A phenylalanine sits in a surface loop, next to an arginine, at the site considered here on the plasmid maintenance system killer protein of Cryobacterium frigoriphilum. The binder is a helical miniprotein of 77 residues. Every structure and outcome below is computed, not measured.

Target: MGGGCREVRYDDADLQRLATDADFHMLRYGRDLKRSFRKAIGLLESSSSQAELRNFRGLRLLLLKGDLKGPHSVRLNPQWRLIIEFRTNAQHQEILVIKIVDYH

Starting binder: QEEEEDEEDLSDEEQDKLDAKKLKKPFKEELKKFRKTKSKRKKAAHRLRLRRLYKAIMMLLNGKDEEIKRQYKEVNQ

Predicted structure:
């Protein structure tokens, strides 16, 4: 039983590489956003629950719409947000990383 | 009436230090479990948790915590 494991999965292969390959760069995001993104991923990977993630004030975890399983935003910097979803099945809990969006 | 600011206006660096502190206690607790465990399977599970906690702490602190680095060296074997 894989209880307590939290897996981070990616809808976007470039975001997966941005998170997992230190030498991978995307020009549109720059170094500062890459660092903030990887920091957020690290916090997501280190947590065992959504409640733990709310304790990290730097993330500013926010439910955007719907029930608690709906999309959440995570602050990367004043301008950019990371969109994630929490998924739970009978066997494990996952966080799906969807996209980076402009906050406005 | 006086505005009482409960939220302090913290820089991102200051907020990161506070968030990192929230990870250091779980890291040290997990390290104690890692040191005491004799089962290879359980030790590998503790190592994975320690690696995730370490990575998060180092990203929040930009690699600047020598005590955590020293403690992690024994895990990375």

Each step mutates the parent, meaning the best design so far.

## Step 1: Position 5

What happens to binding when the binder carries Glu5Ile?

Result: Binding is predicted to stay level. Neither side chain makes steady contact with the target from this loop position. Binder Glu7 gains a salt bridge to target Arg57, without evident benefit, and the parent stays.

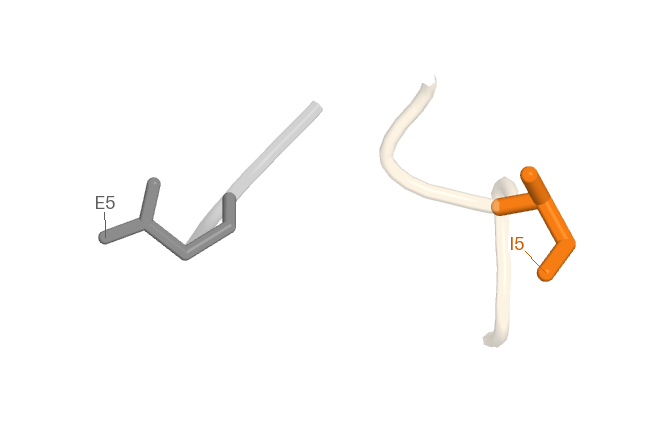
Glu5Ile, with the old binder laid onto the new pose and no target residue near enough to draw; close-ups show old side chains gray, new ones orange and target residues blue. Throughout, dashed lines are the polar contacts of just the one model drawn; the description keeps to bonds found in a majority of the models.

## Step 2: Positions 19 and 49

Could Asp19Phe with Arg49Asn give the binder a tighter hold?

Result: Yes, the modelled hold is tighter, and both mutations carry forward. In the first helix, Asp19 lay against target Phe56 and hydrogen-bonded to the backbone of Arg57 and Gly58. Phe19 gives up those bonds but covers target Leu43, Phe56, Gly58 and Leu59, a largely nonpolar patch that plausibly suits a ring. Binder Glu7 takes over the backbone bonds. In the second helix, Asn49 grazes target Gly4 and Cys5, where arginine had no steady contact. Neither mutation can be credited alone.

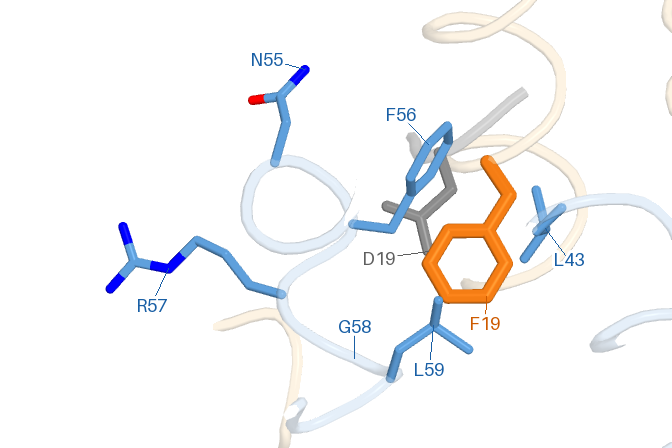
Asp19Phe beside target Leu43, Phe56, Arg57, Gly58 and Leu59.

## Step 3: Position 52

Does Arg52Asp bind more tightly or more loosely than the parent?

Result: Far more loosely, by prediction, with no dependable pose. Binder Arg52 rests on target Cys5, and its backbone hydrogen-bonds to Ser46. Aspartate is much shorter and puts negative charge near target Glu45, either of which may explain the loss. The parent stays.

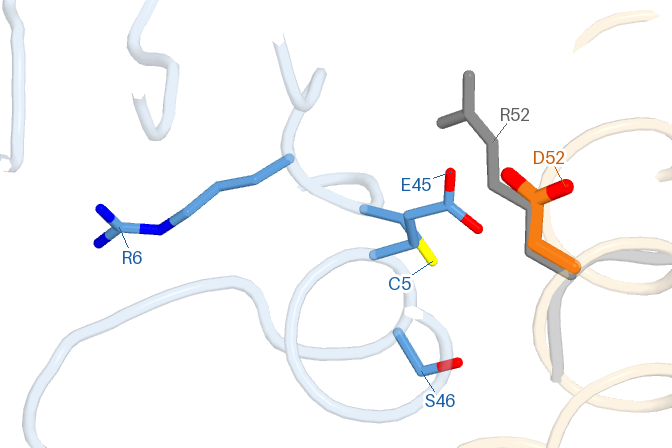
Arg52Asp, laid onto the parent's pose, with target Cys5, Arg6, Glu45 and Ser46.

## Step 4: Position 53

Is Leu53Asn beneficial, detrimental or neutral?

Result: Neutral, as computed. Binder Leu53 only brushes target Ser46, whereas asparagine hydrogen-bonds to it. The new bond may simply repay the cost of taking a polar group out of water. Leucine is kept.

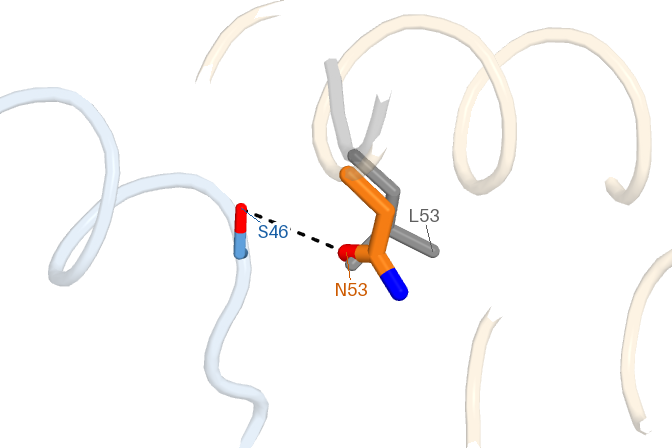
Leu53Asn next to target Ser46.

## Step 5: Positions 19 and 23

How does binding respond to Phe19Leu with Leu23Phe?

Result: Predicted binding deteriorates sharply, and the binder cannot be placed reliably. In the parent, both residues lie against target Leu43 and Phe56. The swap keeps them nonpolar but moves the bulky ring one helical turn, so shape is a likely problem. Both mutations are dropped.

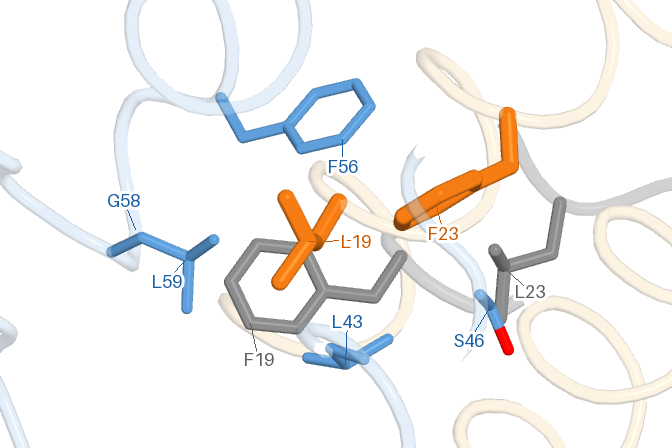
Phe19Leu and Leu23Phe with target Leu43, Ser46, Phe56, Gly58 and Leu59.

## Step 6: Positions 8 and 53

Could Glu8Lys with Leu53Glu tighten the hold?

Result: No, the expected hold is far looser, and no convincing pose emerges. Binder Glu8 forms a salt bridge with target Arg60, which lysine would tend to repel. Glu53 also brings a charge close to target Ser46, where neutral asparagine was tolerated. Either could be responsible, and the parent stays.

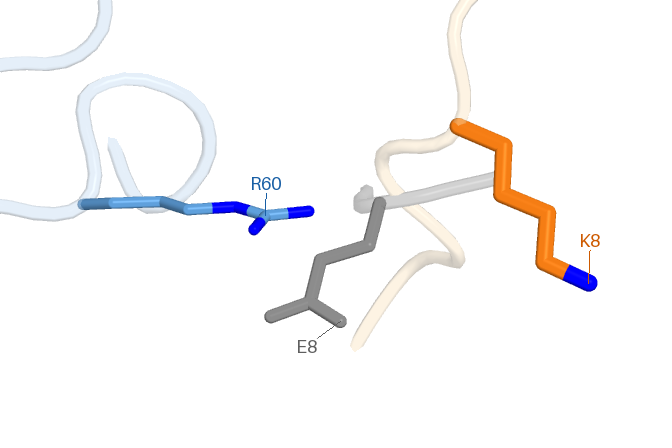
Glu8Lys, laid onto the parent's pose, near target Arg60.

## Step 7: Positions 19 and 59

Is binding tighter or looser with Phe19Asn and Met59Leu?

Result: Tighter in the model, making this the new parent. Asn19 covers less of the nonpolar patch than phenylalanine, but touches target Phe56 and Arg57 and hydrogen-bonds to the Arg57 backbone. Binder Leu59 keeps methionine's contact with target Arg38 and loses that with Lys39.

The pose shifts, bringing binder Gln15 and Leu18 against target Arg57 as Glu7 lets go. A neutral amide may suit this loop by bonding to its backbone without burying a charge, though the gain belongs to the pair of mutations.

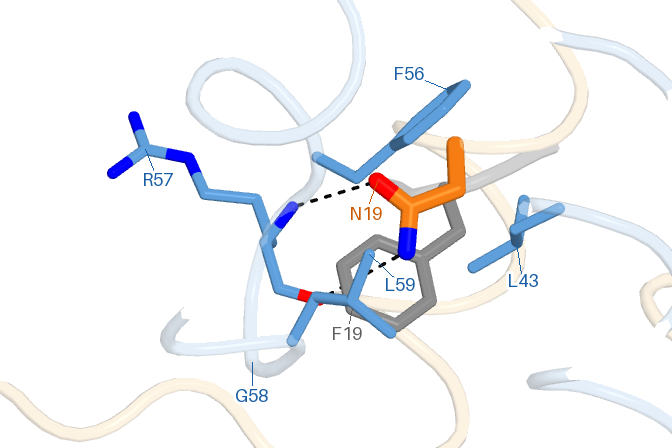
Phe19Asn with target Leu43, Phe56, Arg57, Gly58 and Leu59.

## Step 8: Positions 45 and 49

Which label fits Ala45Lys with Asn49Glu: beneficial, detrimental or neutral?

Result: Detrimental, by prediction. Binder position 45 has no steady contact before or after, while Glu49 loses asparagine's contact with target Cys5. The pose moves, and binder Gln15 leaves target Arg57. These losses may outweigh a regained salt bridge from binder Glu8 to target Arg60. The parent stays.

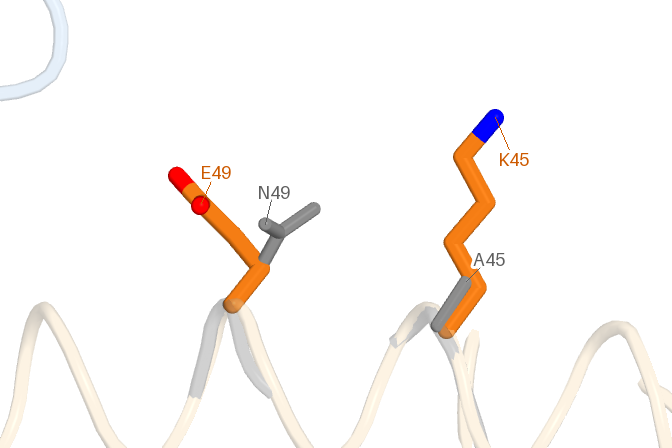
Asn49Glu and Ala45Lys, with the old binder laid onto the new pose and no target residue in drawing range.

## Step 9: Positions 1 and 18

What do Gln1Trp and Leu18Asp do to binding?

Result: Computed binding stays level. Binder Gln1 grazes target Tyr103, and tryptophan finds no steady partner. Asp18 lies against target Arg57 as leucine did, but forms no salt bridge despite its opposite charge. Neither mutation is kept.

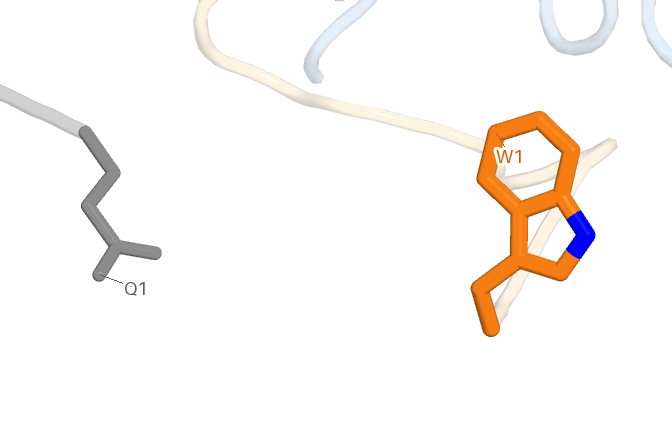
Gln1Trp, with the old binder laid onto the new pose and no target residue nearby to draw.

## Step 10: Positions 19 and 46

Could Asn19Arg with His46Lys strengthen the hold?

Result: No, the predicted hold is looser. Binder Arg19 reaches target Leu43, Phe56 and Leu59 but loses the backbone bond to Arg57, and binder Gln15 and Leu18 leave Arg57 as the pose shifts. A positive charge probably suits this nonpolar patch less well than phenylalanine did. Binder position 46 makes no steady contact either way, though its influence cannot be excluded. The parent stays.

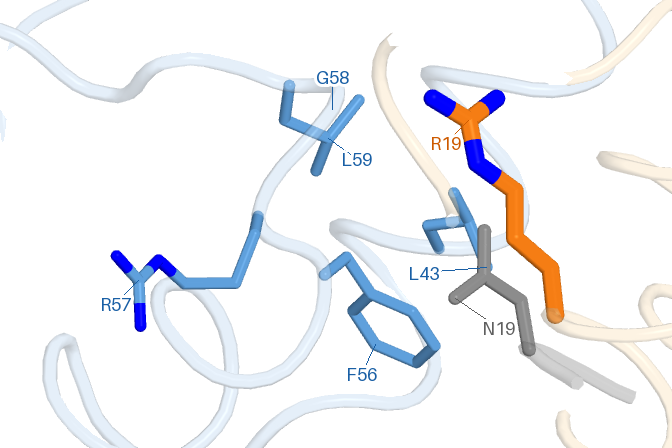
Asn19Arg among target Leu43, Phe56, Arg57, Gly58 and Leu59.

## Step 11: Positions 23 and 60

Does Leu23Phe with Leu60Phe bind more tightly or more loosely?

Result: Much more loosely, the model suggests, with no trustworthy pose. Binder Leu23 fits against target Ser46 and Phe56, and binder Leu60 against target Lys39. Rings may crowd both spots. Leu23Phe also featured in step 5, which makes it a suspect, although it is not tested alone. Both leucines stay.

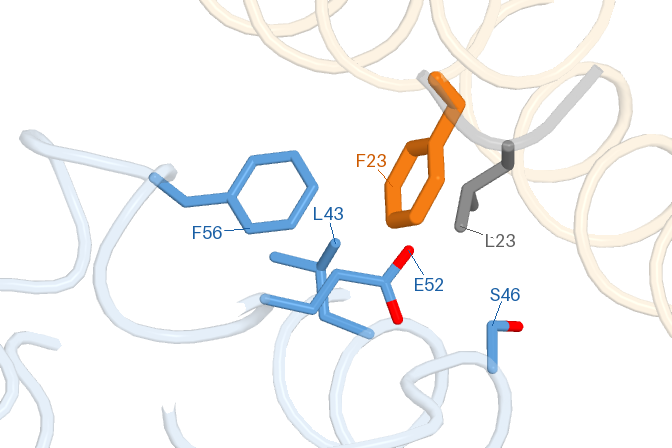
Leu23Phe with target Leu43, Ser46, Glu52 and Phe56.

## Step 12: Positions 16 and 60

Is Asp16Asn with Leu60Gln beneficial, detrimental or neutral?

Result: Neutral in the prediction. Binder Asn16 still touches target Lys39 but loses aspartate's salt bridge. Gln60 replaces leucine's packing there with hydrogen bonding that involves the backbone, and also reaches target Leu43. The pose shifts, costing binder Asn19 its bond to target Arg57. Gains and losses may cancel, and the parent stays.

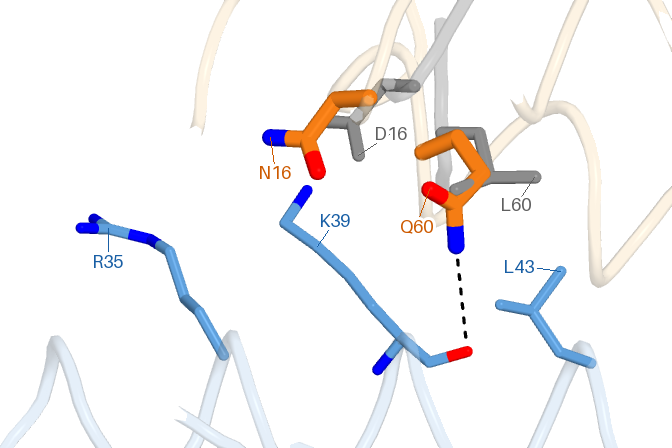
Leu60Gln and Asp16Asn around target Arg35, Lys39 and Leu43.

## Step 13: Position 2

What happens to binding with Glu2Ser?

Result: It is expected to stay level. Binder Glu2 only skims target Tyr103, so little seems lost when serine makes no steady contact. The parent stays.

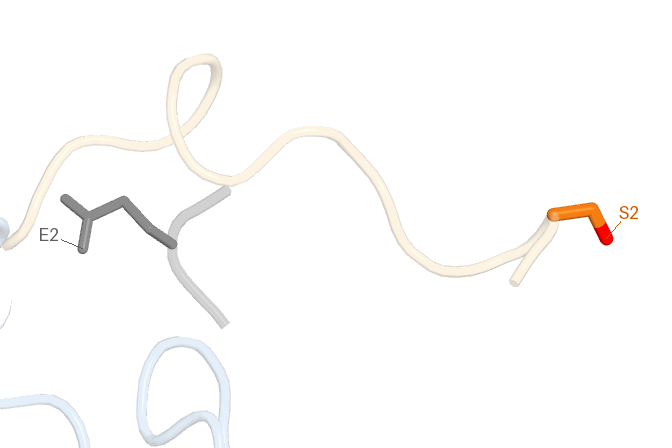
Glu2Ser, with the old binder laid onto the new pose and no target residue close enough to show.

## Step 14: Positions 2 and 52

Could Glu2Phe with Arg52Tyr give a firmer hold?

Result: No, the modelled hold stays similar. Binder Phe2 finds no steady partner. Tyr52 preserves arginine's contact with target Cys5 and adds one with Glu45. Set beside step 3, this suggests that position 52 needs a large, non-acidic side chain more than a positive charge. Neither mutation is kept.

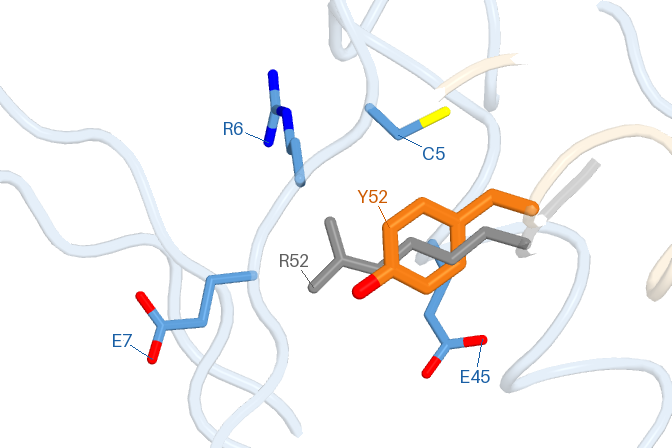
Arg52Tyr with target Cys5, Arg6, Glu7 and Glu45.

## Step 15: Position 3

Does Glu3Leu bind more tightly or more loosely?

Result: Neither; it is predicted to bind about as well. This binder loop position has no steady target contact with either side chain, so leucine has nothing evident to cover. The parent stays.

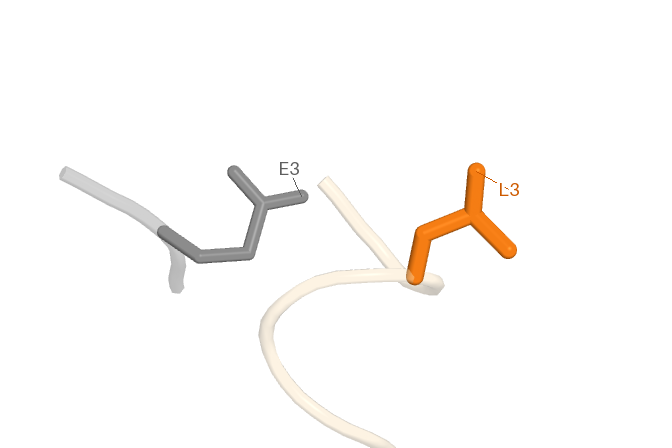
Glu3Leu, with the old binder laid onto the new pose and no target residue within drawing distance.

## Step 16: Position 26

Which label fits Pro26Lys: beneficial, detrimental or neutral?

Result: Beneficial, as computed, and the mutation carries forward. Pro26, in the binder's first helix, made no steady contact. Lysine forms a salt bridge with target Glu52 and hydrogen-bonds to the backbone of Ser46. Its length and charge plausibly extend the interface, and removing proline may also steady the helix.

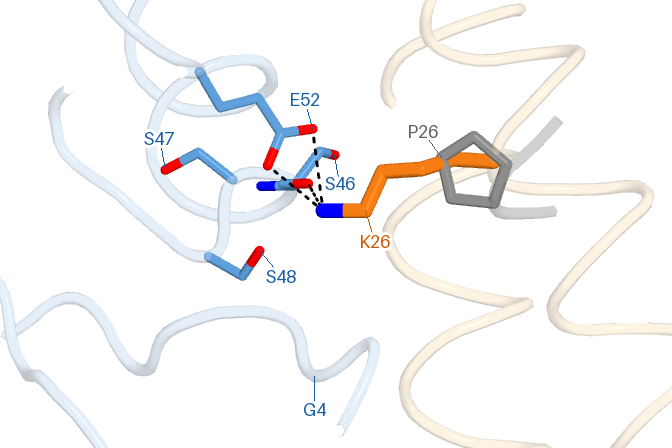
Pro26Lys with target Gly4, Ser46, Ser47, Ser48 and Glu52.

## What this target wants

The best design carries Asp19Asn, Pro26Lys, Arg49Asn and Met59Leu. Its modelled interface is confident, and it is predicted to bind far better than the starting binder.

Final binder: QEEEEDEEDLSDEEQDKLNAKKLKKKFKEELKKFRKTKSKRKKAAHRLNLRRLYKAIMLLLNGKDEEIKRQYKEVNQ

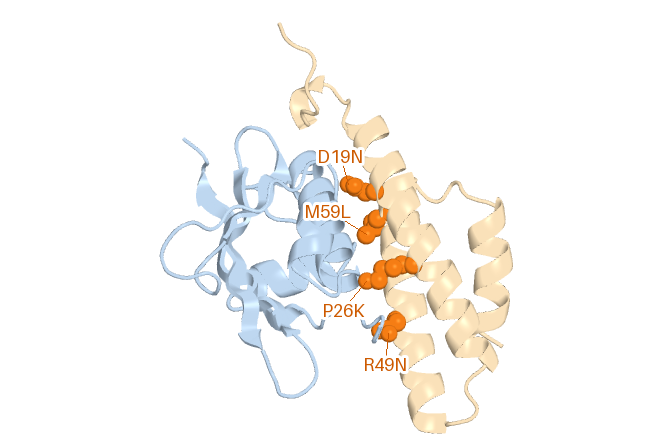
The final complex, with the target pale blue, the binder pale orange and side chains that differ from the start as orange spheres.

On the binder's first helix, the predictions favor a neutral amide at 19 bonding to the backbone of target Arg57, leucine at 23 against target Phe56, and lysine at 26 reaching target Glu52. Of these, only Lys26 is supported by a mutation made alone. Binder Glu8 and Asp16 pair with target Arg60 and Lys39, though the latter salt bridge appears replaceable.

On the second helix, they favor asparagine at 49 and a large residue at 52, both against target Cys5, with leucines at 59 and 60 on target Arg38 and Lys39. Positions 53 and 60 also appear to accept an amide.

The clearest thing to avoid is aspartate at binder position 52. Evidence from paired mutations also cautions against phenylalanine at 23 or 60, positive charge at 8 or 19, and glutamate at 49 or 53. Mutations among the binder's first five residues make little predicted difference.